Designing a minibinder against a THUMP domain-containing protein from Pyrodictiaceae

Target sequence, possibly a single domain of the protein: MRRAKLLVTASPKQLERAIEEIGSMLYPYDPQVNIEVCENVPRFIVVTSASLRDFYRELAYAPPAYVKRVIPIVCVAKLESVTMCINSLLEKVGDVYGHDNIRVYVSIDDKVLLQLRDSVKALVCKFRCSGRCFRVSLEVSRCGDKIVVGFYPYGFDRVSWFRSGRADVRTMIKFLNSLGVN

Starting binder: MKIKEAYKEHWKEKRKLKKAFRKIKKELKEKGLLDAELEKKLKPVFNKEFKKLREEFFEKLDKAKKEEEK

Backbone model:
């Protein structure tokens, strides 16, 4: 299904190369990838029919050179509905991994979106891992008029972790499957 | 050359390289020669070849963009 699947960050000087490189990675799965550049930041949304699984297998096998971060988009929402989407995702991951086994890190990087902070933190309070935890990142970002939610194992947004082998693609795929995202 | 053709040619060359590297690793594994240390040494060799393909892709793509501007 075609939808916004990735939020990609590059350095400002490398943005065009990053777009081209992402397109080349997705070409065998979807030659009609659409790119939506976010206003005033070196970020873009990738709209594609290619699966997140195929993308992350490609990323792990031959990591891109011009891309800093790649975030799997797990929902696109309006301000009034984004906490419902987040709650649904947290319930799914809690059911699969157990609330006592997960630590959720919340990142919100937009002034308007900061109004969501207390609501989102209230939702994550039920995750009570204090020892050795499976760490996940919940990221709420804005790109133009879209609010996008990323949800991924801690550090798996960093392309450098895939280059070094620190990010295990099997862990990424298992996590995405737990959310029912593709 | 068109932009679309540059992407298509890059995919074909990348697929060929992936197949060649998989065959090499498979043969080493069948002979019992593929351990963690050798995989560590092979990764930078494979990455160097992918880097060459990427540089060739960007050269083709830049030329294709210039032709379409005319």
């Amino acid at each position: 299904m075609r939808r916004a699947k990735l939020l990609v960050t590059a350095s400002p000087k490398q943005l065009e190369r990053a777009i081209e490189e992402i397109g080349s990675m997705l070409y065998p799965y979807d030659p009609q990838v659409n790119i939506e550049v976010c206003e005033n930041v070196p970020r873009f949304i990738v709209v594609t029919s290619a699966s997140l699984r195929d993308f992350y297998r490609e990323l792990a096998y031959a990591p891109p050179a011009y891309v800093k971060r790649v975030i799997p988009i797990v929902c696109v929402a309006k301000l009034e509905s984004v906490t419902m989407c987040i709650n649904s995702l947290l319930e799914k991951v809690g059911d699969v991994y157990g609330h006592d086994n997960i630590r959720v890190y919340v990142s919100i990087d937009d002034k308007v979106l900061l109004q969501l902070r207390d609501s989102v933190k209230a939702l994550v309070c039920k995750f009570r891992c204090s020892g050795r935890c499976f760490r996940v990142s919940l990221e709420v970002s804005r790109c133009g008029d879209k609010i996008v939610v990323g949800f991924y194992p801690y550090g798996f947004d960093r392309v450098s972790w895939f280059r070094s082998g620190r990010a295990d693609v099997r862990t990424m795929i298992k996590f995405l499957n737990s959310l029912g995202v593709n | 050359m068109k932009i679309k053709e540059a992407y298509k040619e890059h995919w074909k060359e990348k697929r060929k390289l992936k197949k060649a590297f998989r065959k090499i690793k498979k043969e080493l594994k069948e002979k019992g020669l593929l351990d963690a240390e050798l995989e560590k040494k092979l990764k930078p060799v494979f990455n160097k070849e992918f880097k060459k393909l990427r540089e060739e892709f960007f050269e083709k793509l830049d030329k294709a963009k210039k032709e379409e501007e005319k």

Every structure and binding outcome here is a prediction, and none has been measured.

Round 1. Together, Y7→L, H10→Q and K43→Q are expected to reduce affinity sharply, and the starting binder remains the working design. Binder Y7 originally lies across target G23, S24 and Y27, while H10 and K43 only graze the target. The variant has no reliable placement. Losing the tyrosine ring is a plausible cause, but the edits cannot be separated.

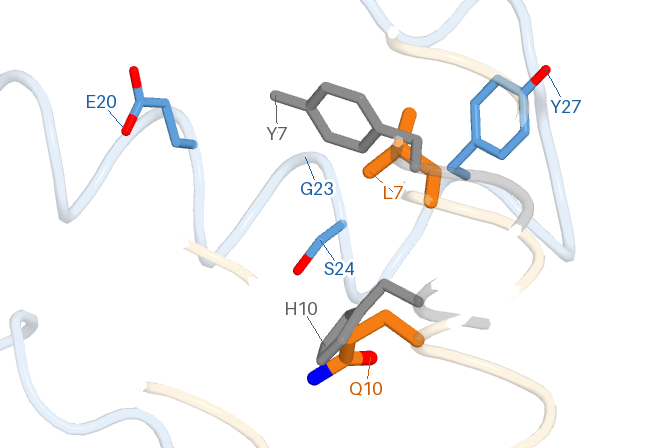
Y7→L and H10→Q near target G23, S24 and Y27, with old side chains in gray, new ones in orange and target residues in blue. Here and below, any dashes link polar atoms that lie close in one sampled model; the description keeps to bonds found in a majority of the models.

Round 2. K65→V is strongly disfavored by the calculation and is dropped. The binder's lysine forms salt bridges with target E16 and E20. Valine is short and uncharged, so it can make neither, which probably explains why the pose becomes uncertain.

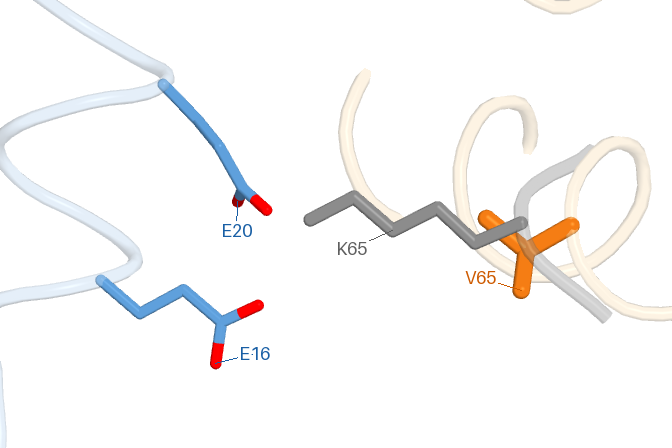
K65→V beside target E16 and E20, with the variant laid onto the earlier design's pose.

Round 3. With K4→G, F57→R and F58→L, the modelled interface deteriorates badly. Binder F57 had rested on target S24, and F58 on target R17 and Y66, while K4 only brushed target Y27. Two aromatic contacts go at once, and glycine may loosen the first helix. Any of these could underlie the loss of a dependable pose.

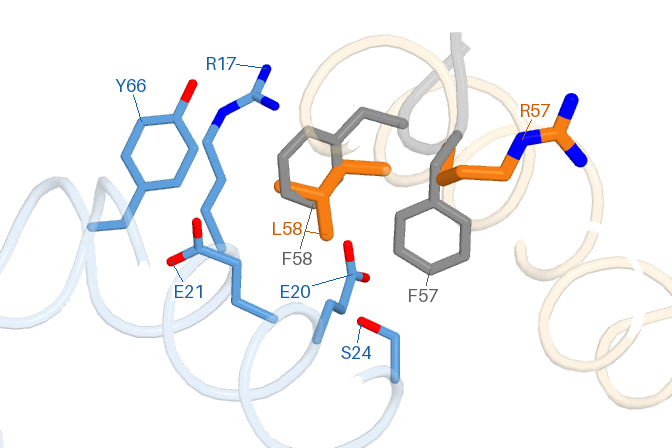
F57→R and F58→L among target R17, E20, E21, S24 and Y66.

Round 4. Y7→W is inferior by the score. Tryptophan keeps the contacts with target G23, S24 and Y27 and adds a hydrogen bond to target E20. Elsewhere, binder W11 gains a hydrogen bond to target E58, but K14 and K18 lose their salt bridges to it, and F50 leaves target Y61. The bigger ring may shift the binder, costing more than it gains.

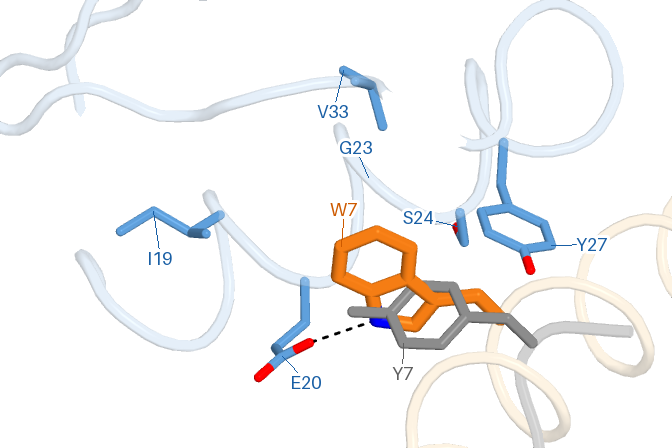
Y7→W against target E20, G23, S24 and Y27.

Round 5. Y7→N is predicted to be very harmful, so tyrosine stays. Small, polar asparagine leaves the binder without a trustworthy position. Glycine and serine offer little side chain, so the patch at target G23 and S24 probably needs the binder to supply the bulk.

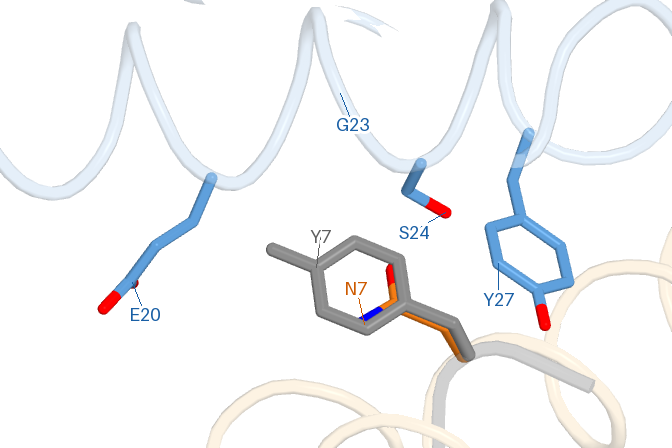
Y7→N near target G23, S24 and Y27.

Round 6. The combination Y7→K, K8→F and R54→V is disfavored by the calculation. Binder K7 reaches target S24 and Y27 but misses G23, and F8 touches target Y27 and P28. V54 sits against target A65 and Y66 but cannot keep arginine's salt bridge to E21. As in round 4, the salt bridges to target E58 and the contact of binder F50 with target Y61 disappear, suggesting a similar shift.

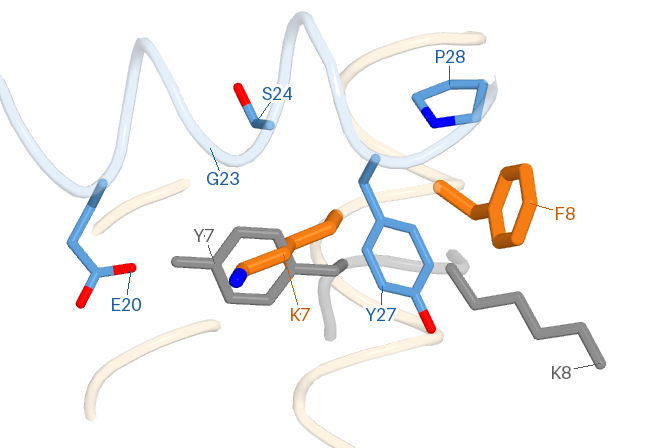
Y7→K and K8→F beside target G23, S24, Y27 and P28.

Round 7. F58→L, now alone, is expected to reduce affinity greatly. Phenylalanine's flat ring, in the binder's second helix, lies against target R17 and Y66, whereas the leucine variant cannot be placed reliably. Hydrophobicity alone seems insufficient here, and this edit could by itself account for round 3.

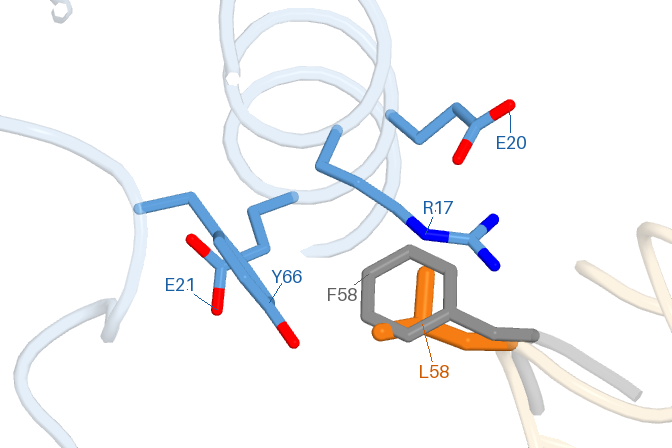
F58→L near target R17, E21 and Y66.

Round 8. H10→Y is predicted to be harmful and is set aside. Tyrosine turns a glancing touch on target S24 into steady contact, while binder R54 loses its close packing against target E21. These changes do not clearly explain the result.

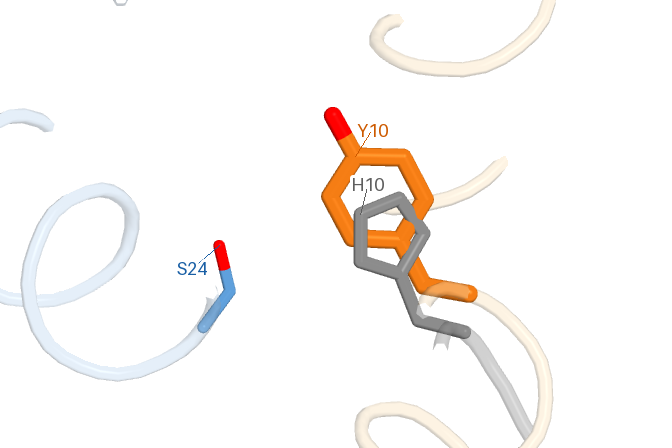
H10→Y beside target S24.

Round 9. L61→Y is far inferior by the score, leaving the working design unchanged. The binder's leucine rests against target E20, and with tyrosine the pose is no longer credible. The longer, rigid side chain may not fit so close to the target's helix.

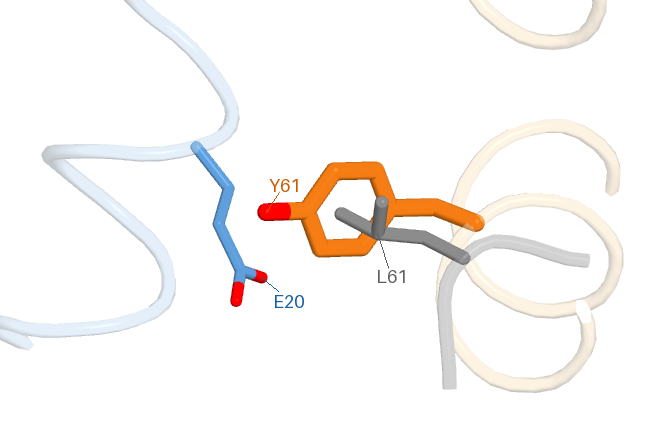
Binder edit L61→Y beside target E20.

Round 10. With F46→R, the modelled interface improves, and the variant becomes the working design. The phenylalanine had no consistent contact with the target. Arginine lies against target Y61 and hydrogen-bonds to its backbone. Its reach and polar tip apparently put an idle position to use.

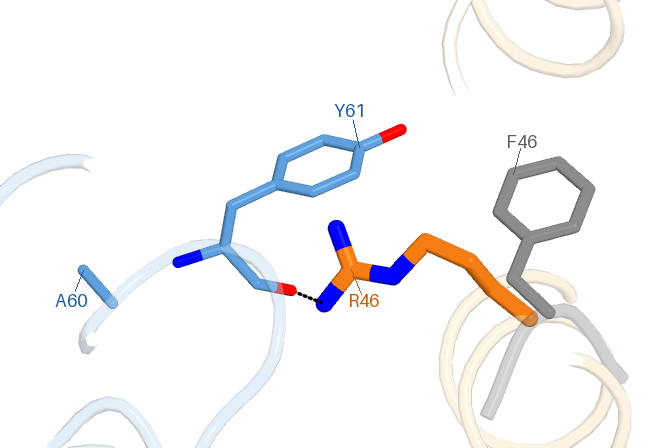
F46→R near target A60 and Y61.

Round 11. N47→Q is expected to enhance affinity and is carried forward. Asparagine made no lasting contact, but glutamine, one methylene longer, touches target P63 and hydrogen-bonds to the backbone of target R163. Binder R54 gains a backbone hydrogen bond to target P63, and K14 trades its salt bridge with target E58 for one to the S24 backbone. The extra length probably lets the same amide group find a partner.

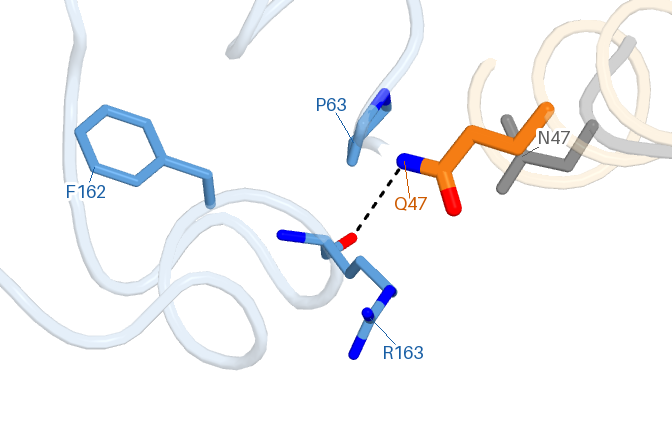
N47→Q near target P63, F162 and R163.

Round 12. The edits R54→H, F58→M and L61→G are predicted to be severely harmful. Binder R54 had paired with target E21 and bonded to the P63 backbone, F58 had covered target R17, E21 and Y66, and L61 had met target E20. Three neighboring supports change together, so the uncertain pose cannot be blamed on any one.

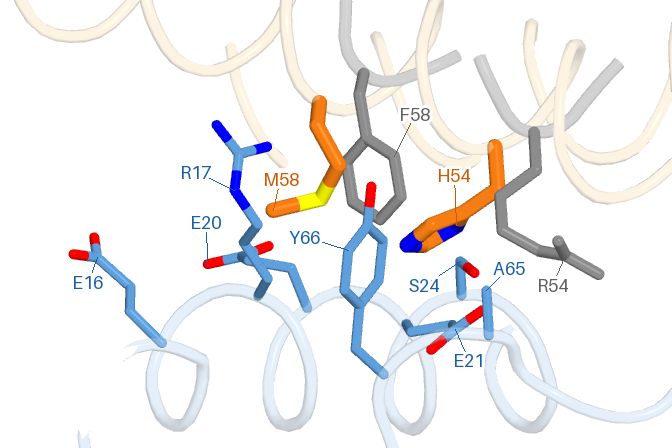
R54→H and F58→M among target R17, E21, A65 and Y66.

Round 13. K18→S, F21→K and D62→E are heavily disfavored by the calculation, and no clear pose emerges. Serine cannot replace binder K18's salt bridge with target E58 and is probably too short to cover target Y61, which binder F21 only skims. Glutamate keeps the charge that D62 offers target R17 but alters its reach. The individual costs are unknown.

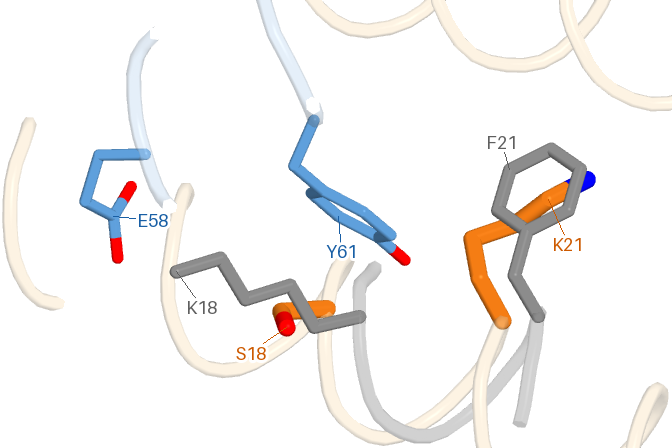
K18→S and F21→K near target E58 and Y61.

Round 14. After R46→A, F58→I and D62→E, the modelled interface deteriorates greatly. Alanine removes the side chain that bonded to target Y61, and isoleucine removes the ring beside target R17 and Y66. The lack of a reliable pose fits round 7, although either of the other edits may contribute.

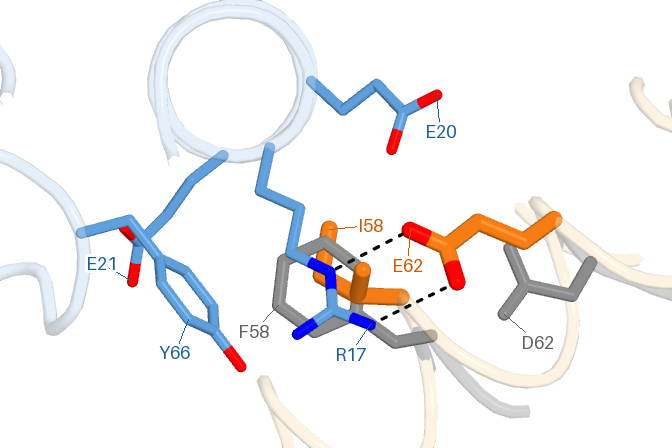
F58→I and D62→E near target R17, E21 and Y66.

Round 15. L38→G is predicted to be harmless but brings no gain, so it is not kept. Neither residue makes steady contact with the target from this spot in the binder's second helix, which probably explains the indifference.

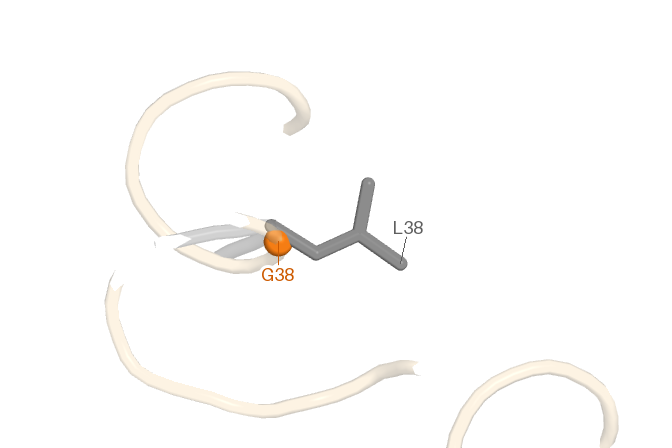
L38→G, with no target residue close enough to be drawn.

Round 16. The set K8→E, W11→A and K43→R is favored by the calculation, and all three enter the working design. Binder E8 keeps the contact with target Y27 and adds a hydrogen bond, while A11 gives up most of tryptophan's contact with target Y27 and P28. Binder K43 had been bonding to the backbone of target F162; arginine bonds to that of S164 instead and lies along S164 and G165. The new contacts may outweigh the lost ring, but no edit can be credited alone.

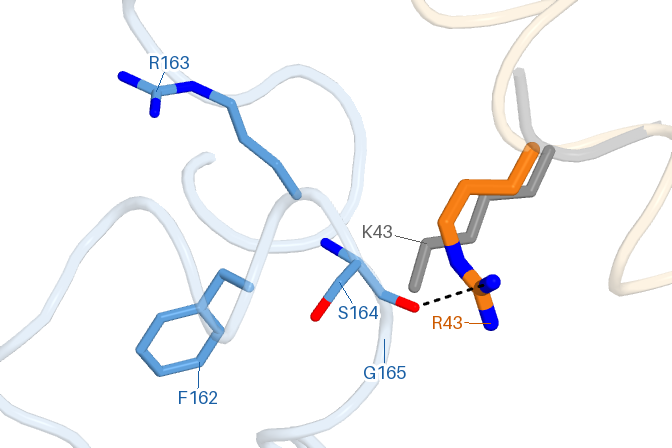
K43→R beside target F162, R163, S164 and G165.

Round 17. K14→R is expected to leave affinity about the same and is not adopted. The binder's lysine hydrogen-bonds to the backbone of target S24, whereas arginine forms a salt bridge with target E58. One polar contact seems to substitute for the other.

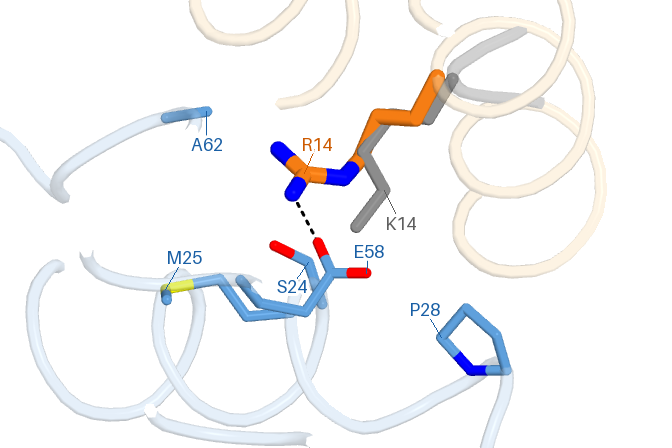
K14→R between target S24 and E58.

The best design comes from round 16 and carries K8→E, W11→A, K43→R, F46→R and N47→Q. It is far superior to the starting binder by the score, and its interface is predicted with confidence.

Final binder: MKIKEAYEEHAKEKRKLKKAFRKIKKELKEKGLLDAELEKKLRPVRQKEFKKLREEFFEKLDKAKKEEEK

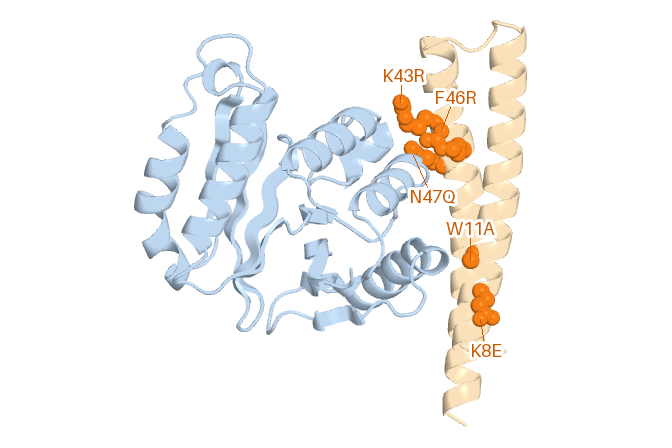
The final complex, with the target in pale blue, the binder in pale orange and side chains that differ from the start as orange spheres.

Along the target's helix from E16 to P28, the predictions favor well-fitted rings and complementary charges. Binder position 7 does best with tyrosine over target G23, S24 and Y27, position 58 with phenylalanine against R17 and Y66, position 61 with leucine against E20, and position 65 with lysine between E16 and E20. Binder F57, R54, D62 and K18 also look worth keeping, for target S24, E21, R17 and E58 respectively, though they were only changed in groups.

The predicted gains come largely from long polar side chains that reach exposed target backbone: binder R46 to target Y61, and Q47 to target R163. Binder R43 at target S164 and E8 at target Y27 are favored as part of a set, and position 14 accepts lysine or arginine. The calculations discourage shrinking Y7 or F58, removing the charge of K65, and putting larger rings at positions 7, 10 or 61, even where a larger ring adds contacts.